The target is an I78 family peptidase inhibitor from Rhizobium: MQCRYCFDNAAKGPCNADAAQRLIGRPKPTDVEAMRITNSKTVRQIEPGQIVTHDFREDRVTIETDPASGRVVGARCG

We start from this antibody Fv, its heavy and light chains each numbered sequentially: VH: EVQLVESGGGLVQPGGSLRLSCAASGFTFSTYGGHWVRQAPGKGLEWVASIIPRSGKTYYADSVKGRFTISADTSKNTAYLQMNSLRAEDTAVYYCARGLSTLFDFVYFDYWGQGTLVTVSS VL: DIQMTQSPSSLSASVGDRVTITCRASQSIGYALAWYQQKPGKAPKLLIYSAFVLQSGVPSRFSGSRSGTDFTLTISSLQPEDFATYYCQQSYSSPLTFGQGTKVEIK

The two are predicted to dock like this:
């Protein structure tokens, strides 16, 4: 019983929390850049105060970017 | 323009109570968390309490837990620090501060009020 | 609790000097570190967040760096308005904790 679904065993997920931390202060990344950096399958890009779902997804990175500065002010797995 | 203005400081006897207020403009406490940081005369900075109004979660330093209560009135865009059972070591300038992020995972205080002095003395 | 040990506690320097201040975390905090400047009678001002990111409006002579749990604030060419007390703060976990402060004085 080695592998039931070997077709998606690449580097994606779970999101790397330390890598998400490193996004803070950088210019807003593209979704591809964010997924590569954090090992995430999906990205949620938000602005400060944007209402988001309270679900936790271990394969998602949530990125908060200040529109005035264009810089990431918050980033976390989930 | 983001601004925070503290009020309610003063002289109080040990065991007494005081309520500090922090009126905010240029942002809302319903979106951003509110924080209190204090500084005793000639000393360093000490985090006191935080509130995340969206979830209602509150956090306290061990030195004030059970004696201080942080709250917010979103209709007045004002945060409060109710201080009970005050001690001499609570003497400090109390600053209200805002966090850079609304996600609350990493708290960096990007805006501060001018501070209000609380003196606890016999 | 994460203790932040700041050094030196004070230093004397001249305008134009390169100044370095260090802050050590008692455990790994990644990049979750801020630097604040405080002048007498004033509130602290955020200089650097996430270990190396300059806050908007902060002069480029300020920089931050990290080596493991050791963090450094550098002022490349000290100016008259830079004489102040500097604090580091970890934002990795509650309780949030500050270093003891470093007072930068005129020589």
């Amino acid at each position: 019983m080695q592998c039931r679904y070997c077709f998606d065993n690449a580097a994606k997920g779970p999101c790397n929390a330390d890598a998400a931390q490193r996004l803070i202060g950088r210019p807003k990344p593209t979704d591809v850049e964010a997924m590569r950096i954090t090992n995430s399958k999906t990205v949620r890009q938000i602005e400060p105060g944007q209402i988001v779902t309270h679900d936790f997804r271990e394969d998602r990175v949530t990125i908060e970017t200040d529109p005035a500065s264009g810089r990431v002010v918050g980033a976390r797995c989930g | 323009e983001v601004q925070l203005v503290e009020s309610g400081g003063g002289l109080v006897q040990p065991g007494g109570s005081l309520r500090l207020s922090c009126a905010a403009s240029g942002f809302t406490f319903s979106t951003y968390g509110g924080h209190w940081v204090r500084q005793a005369p000639g000393k360093g900075l000490e985090w006191v309490a935080s509130i995340i109004p969206r979830s209602g979660k509150t956090y306290y330093a061990d030195s004030v837990k059970g004696r201080f209560t942080i709250s917010a009135d979103t209709s007045k865009n004002t945060a409060y620090l109710q201080m009970n059972s005050l001690r001499a070591e609570d003497t400090a300038v109390y600053y209200c501060a805002r966090g850079l992020s609304t996600l609350f995972d990493f708290v960096y205080f990007d805006y501060w009020g001018q501070g209000t002095l609380v003196t606890v003395s016999s | 609790d994460i203790q932040m040990t700041q050094s030196p506690s004070s230093l004397s320097a001249s305008v134009g000097d390169r100044v370095t201040i260090t802050c050590r975390a008692s455990q790994s905090i990644g990049y979750a570190l801020a630097w604040y400047q405080q002048k007498p009678g004033k509130a602290p001002k955020l200089l650097i967040y996430s270990a190396f990111v300059l806050q908007s409006g902060v002069p480029s002579r300020f920089s931050g760096s990290r080596s493991g749990t050791d963090f450094t604030l550098t002022i490349s060419s000290l100016q008259p308005e830079d004489f102040a007390t500097y604090y580091c703060q970890q934002s990795y976990s509650s309780p949030l904790t500050f270093g003891q402060g470093t007072k930068v004085e005129i020589k």

Every structure here is computed, and every verdict on binding is a prediction, never a measurement.

Our first design combines heavy T31V, heavy D105G and light Y49F. Heavy T31 grazes target G49, heavy D105 lies against target R76, and light Y49 rests on target I24 and G25. This variant is predicted to bind less strongly. It has no reliable pose, so we can only guess that removing an acid beside an arginine hurts.

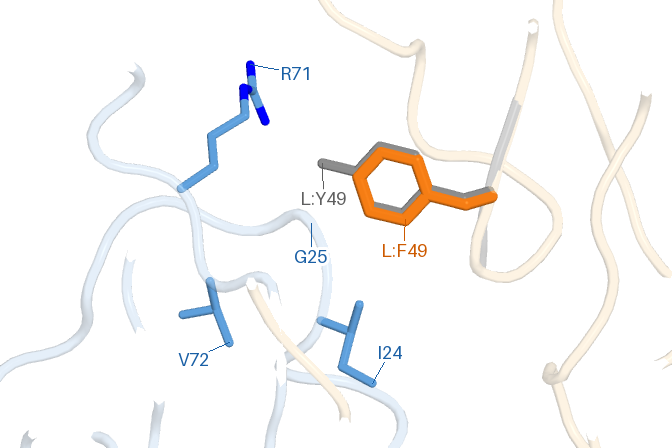
Light Y49F is overlaid near target I24 and G25, with old side chains gray, new ones orange and target residues blue. These views use one predicted model apiece and draw its polar contacts as dashes; the text counts only contacts that most of the models share.

Next come heavy L100Y, S101G and F106L, with light Y92W. Heavy L100 touches target V73, heavy S101 hydrogen-bonds to target E64, and heavy F106 covers target Q21 and I24. Light Y92 just reaches that Q21. Predicted binding is lower, and the pose is uncertain. Glycine has no hydroxyl to offer E64, which may contribute.

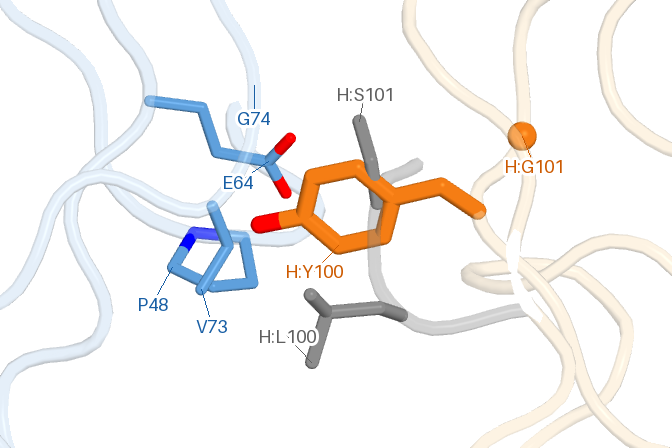
Heavy L100Y and S101G are overlaid near target E64 and V73.

Now take heavy T28S, R54S and F106Q. T28 has no lasting contact, R54 bonds to the backbone of target G49, and F106 sits on target Q21 and I24. These swaps are expected to make the binder superior, and it becomes the parent. Heavy Q106 hydrogen-bonds to the backbone of target A75, and light S50 gains a bond to the backbone of target Q21. Heavy S54 only brushes the target, and S28 stays clear. An amide can satisfy exposed backbone as a phenyl ring cannot, which may explain the gain.

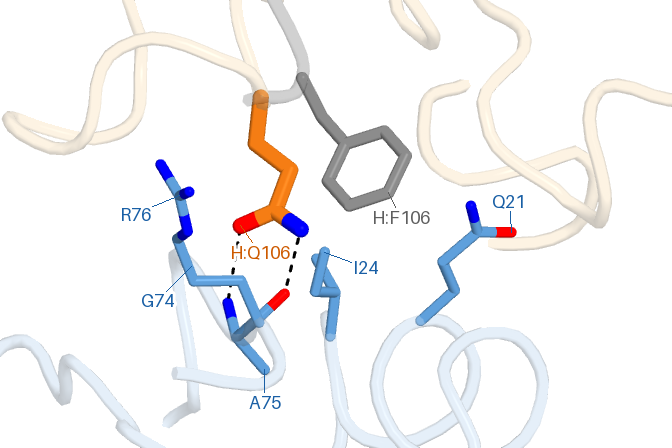
Heavy F106Q is shown with target Q21, I24 and A75.

We then try heavy S54V and L100S with light G30H and F52Y. Heavy S54 skims target H54, heavy L100 meets target V73, light G30 skims target D18 and Q21, and light F52 has no steady partner. The model says this likely diminishes binding sharply. No dependable pose emerges, though serine would plausibly cover V73 less well than leucine.

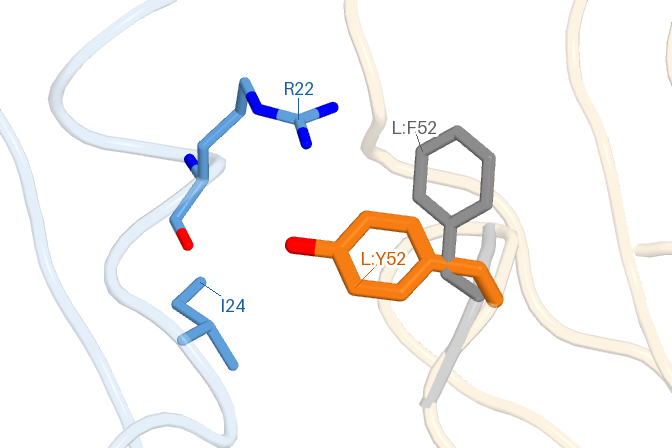
Light F52Y is overlaid near target R22 and I24.

Consider heavy L103F with light A32L and S50T. Heavy L103 lies across target E64, G74 and R76. Light A32 hardly reaches target Q21, while light S50 bonds to that residue's backbone and touches target I24. This variant is predicted to bind far more strongly, and it is our new parent. Heavy F103 adds target I46 and A75 to its footprint, light L32 presses on Q21, and light T50 keeps I24 but drops the bond. Heavy T31 and Y32 gain hydrogen bonds to target G49 and D66. Larger nonpolar side chains seem to fill spare room, although the swaps share the credit.

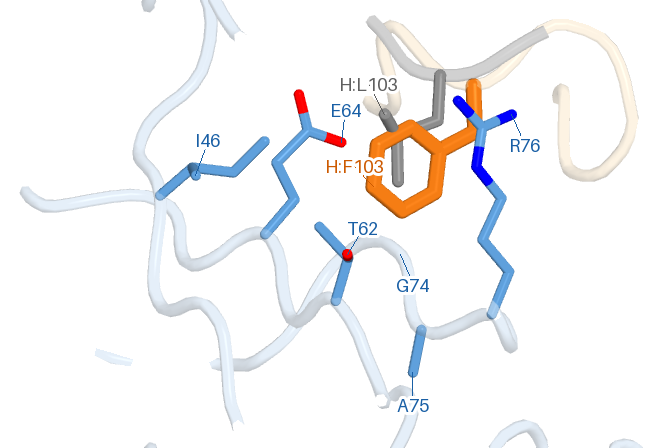
Heavy L103F is shown with target I46, E64, G74, A75 and R76.

In the second heavy-chain loop we make S54R, S55G and T58I. S54 now leans on target G49, and the other two have no steady contact. Predicted binding holds about level, so the parent stays. Heavy R54 forms a salt bridge with target E64 and bonds to the backbone of target Q50, but heavy T31 and Y32 lose their new hydrogen bonds. The gains and losses may cancel.

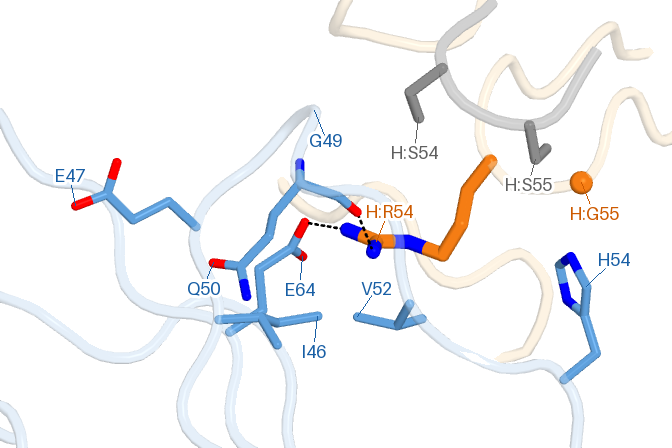
Heavy S54R and S55G are shown with target Q50, H54 and E64.

The next design carries heavy F103L with light Y31P and F52R. Heavy F103 spans the target's strands. Light Y31 lies along target D18, Q21 and R22, its backbone bonded to Q21, and light F52 touches R22. The result is expected to be far inferior to the parent, with no trustworthy pose. Leucine served at heavy 103 earlier, so suspicion also falls on proline, which lacks a backbone NH, and on placing arginine beside arginine.

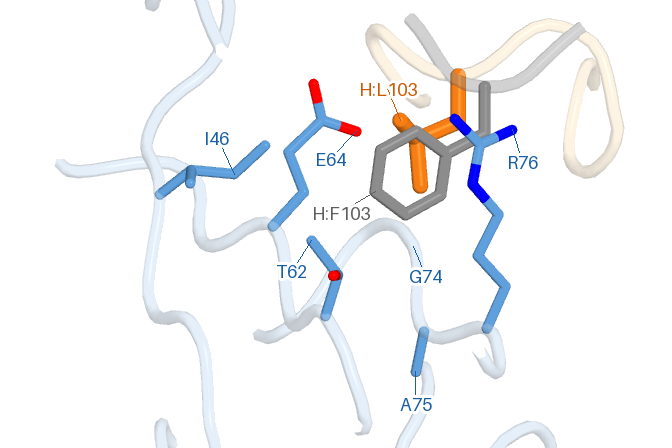
Heavy F103L is overlaid near target I46, E64 and R76.

Now we make heavy T102F and Y108I with light F52T. Heavy T102 touches target P48 and bonds to target E64 through both backbone and side chain. Heavy Y108 has no regular partner, and light F52 rests on target R22. According to the model, binding likely weakens. Heavy F102 reaches additional target residues, I46, E47 and V73, but keeps only the backbone bond. Light T52 lets go of R22, and heavy Y32 loses its bond to target D66. Extra bulk apparently fails to repay those losses.

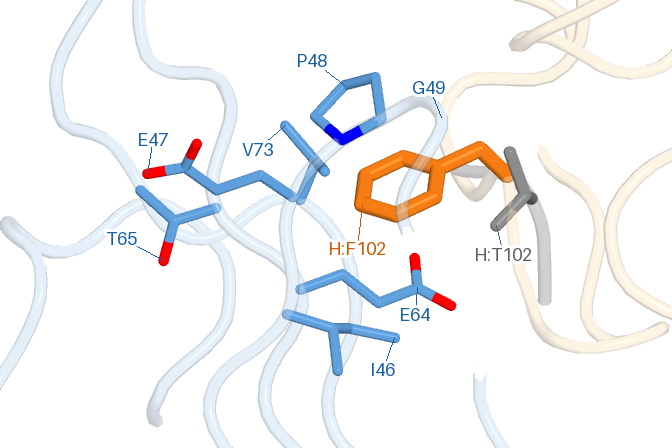
Heavy T102F is shown with target I46, P48, E64 and V73.

Here are heavy S30T, F103S and D105T with light T50A. Heavy S30 grazes target G49, heavy F103 covers the strands, heavy D105 forms a salt bridge with target R76, and light T50 touches target I24. This variant is predicted to bind much less strongly, and the model cannot place it with confidence. Giving up both the ring and the charge beside R76 is a plausible cause.

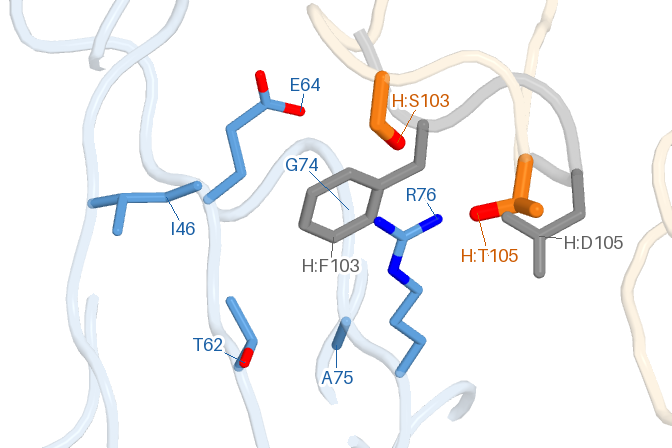
Heavy F103S and D105T are overlaid near target E64 and R76.

We turn to heavy Y32A, K57P, F103N and Q106T. Y32 contacts target P48 and D66, K57 brushes target H54, F103 occupies its strand patch, and Q106 bonds to target A75. Expected binding is much lower, with the pose unresolved. The smaller replacements may be unable to reach their predecessors' partners.

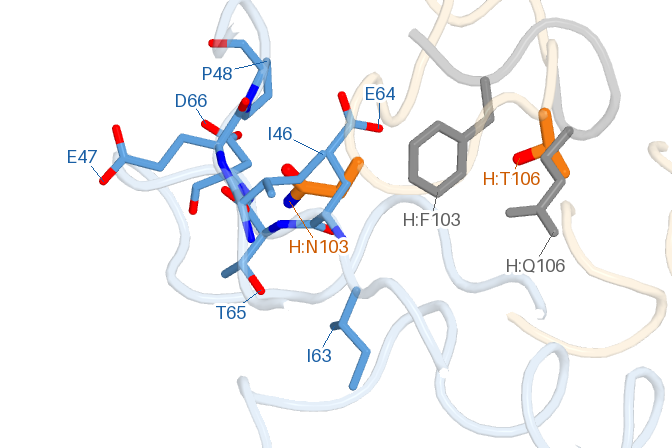
Heavy F103N and Q106T are overlaid near target I46, P48 and E64.

Take heavy T102K with light L32Q and T50W. The original residues hold target E64, Q21 and I24, respectively. This combination is predicted to leave the binder far behind the parent, and no pose is convincing. Lysine complements glutamate in charge, but it may be too long here, and tryptophan may crowd I24.

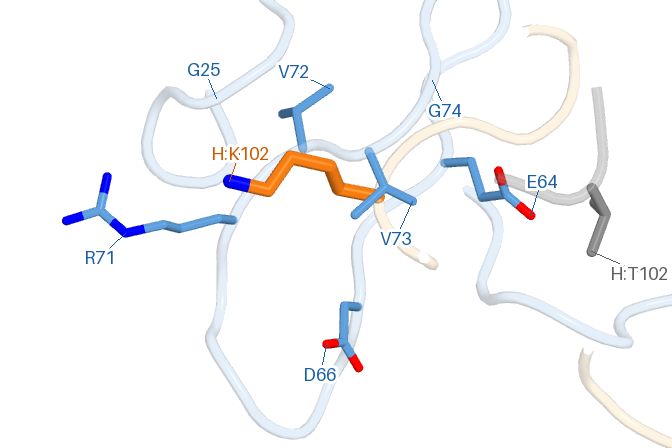
Heavy T102K is overlaid near target E64, D66 and V73.

Another design pairs heavy T102Q with light L32V and F52V, replacing residues that touch target E64, Q21 and R22, respectively. The model suggests a steep fall in binding and offers no secure pose. Glutamine can hydrogen-bond, but perhaps not with threonine's short reach, and both valines offer the target's helix less surface.

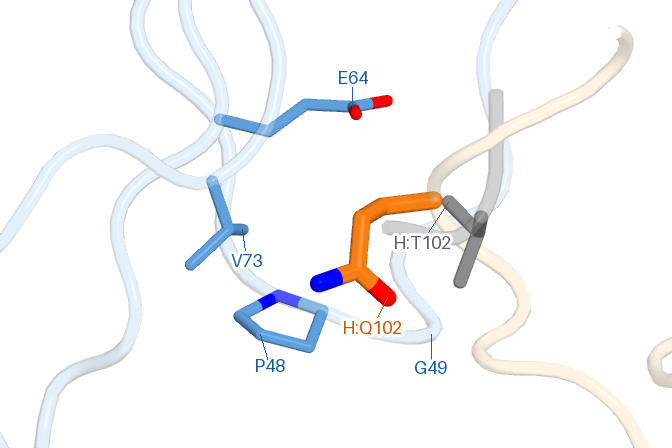
Heavy T102Q is shown with target P48, E64 and V73.

Now come heavy K57F, F103W and D105Y. K57 skims target H54, F103 lies on the strands, and D105 pairs with target R76. This variant is expected to bind far more weakly. It docks differently, with heavy W103 against target H54, T62, R76 and G78, and heavy Y105 reaching target C6, D8 and A10. The larger rings may not fit the original site, and the salt bridge is gone.

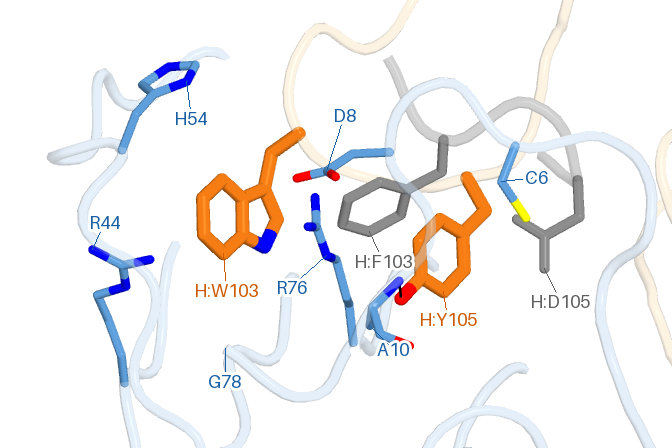
Heavy F103W and D105Y are shown in the variant's pose with target C6, H54 and R76.

We revisit heavy S54R, S55G and T58I, adding heavy G99A. Of the old residues, only S54 has a steady contact, with target G49. Predicted binding is higher, and this becomes the parent. Heavy R54 again engages target Q50 and E64, and heavy T31 and Y32 again lose their hydrogen bonds. This time heavy F103 adds target T62, and heavy F104 settles on target R76. The other three swaps were neutral together, so G99A makes the difference in this setting. Alanine has no steady target contact, and may instead stiffen the third heavy-chain loop in a useful shape.

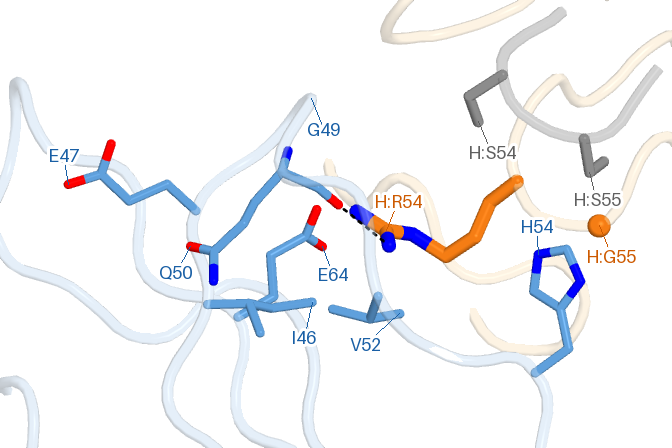
Heavy S54R and S55G are shown in the variant's pose with target Q50, H54 and E64.

Next are heavy I52F, G55S and S101I with light T50S. Heavy I52 has no steady partner, heavy G55 grazes target H54, heavy S101 bonds to target E64, and light T50 touches target I24. The variant is predicted to be far inferior, and its pose is in doubt. Isoleucine, like glycine earlier, removes a hydroxyl that E64 may need.

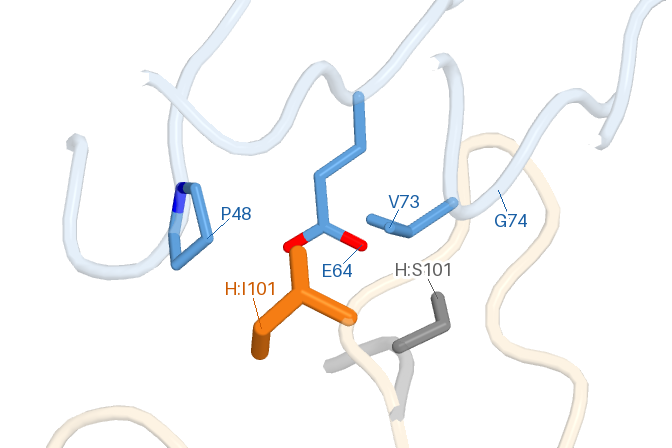
Heavy S101I is overlaid near target E64 and V73.

Then we try heavy G55I, F103Q and Q106L. G55 brushes target H54, F103 covers the strand patch, and Q106 bonds to target A75. By the model's account, binding likely drops a long way. The pose shifts: heavy Q103 bonds to target Q50 and E64, while heavy F104 takes over target T62, G74 and A75. Heavy L106 loses the A75 bond, and heavy T31 and Y32 leave target P48. New polar contacts seem a poor substitute for the original fit.

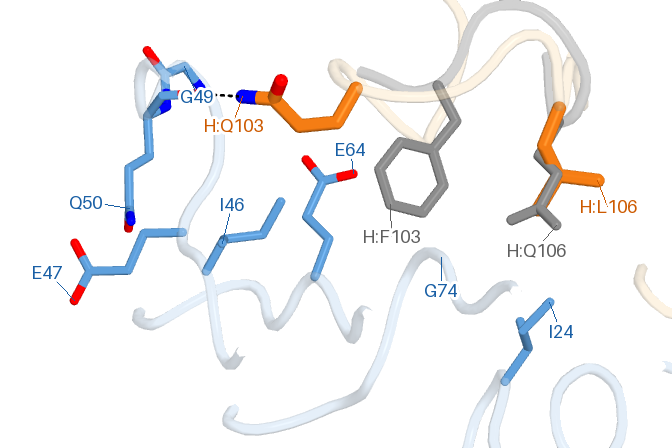
Heavy F103Q and Q106L are shown with target I24, I46, Q50 and E64.

The best design overall is therefore the one that introduces heavy G99A. It has a confidently modelled interface and is predicted to bind far better than the start: VH: EVQLVESGGGLVQPGGSLRLSCAASGFSFSTYGGHWVRQAPGKGLEWVASIIPRGGKIYYADSVKGRFTISADTSKNTAYLQMNSLRAEDTAVYYCARALSTFFDQVYFDYWGQGTLVTVSS VL: DIQMTQSPSSLSASVGDRVTITCRASQSIGYLLAWYQQKPGKAPKLLIYTAFVLQSGVPSRFSGSRSGTDFTLTISSLQPEDFATYYCQQSYSSPLTFGQGTKVEIK

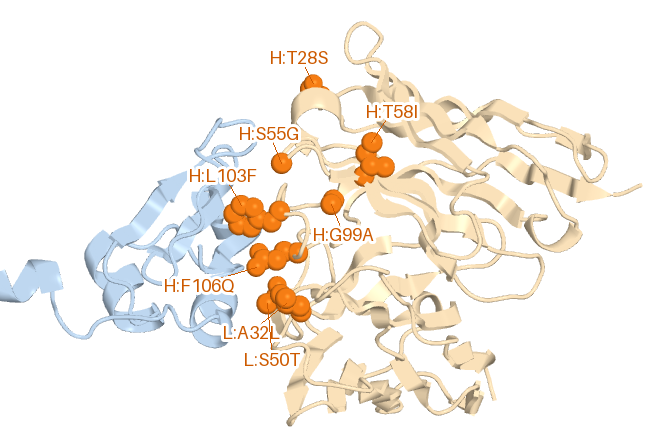
The final complex has the target in pale blue, the binder in pale orange and the changed side chains as orange spheres.

So what do the predictions favor? The third heavy-chain loop carries much of the interface. It does best with phenylalanine at 103, covering the target's strands from I46 to R76, and leucine at 100 on target V73. Target E64 suits small hydroxyl side chains at heavy 101 and 102, and accepts an arginine from heavy 54. Aspartate at heavy 105 complements target R76, glutamine at heavy 106 reaches the backbone of target A75, and alanine at heavy 99 appears to help indirectly. On the light chain, the predictions favor Y31 and L32 against the target's helix around Q21, with Y49 and T50 on target I24.

They argue against polar or oversized residues at heavy 103, long or bulky ones at heavy 102, and losing the hydroxyl at heavy 101 or the charge at heavy 105. Since these swaps all come in groups, each preference remains an inference.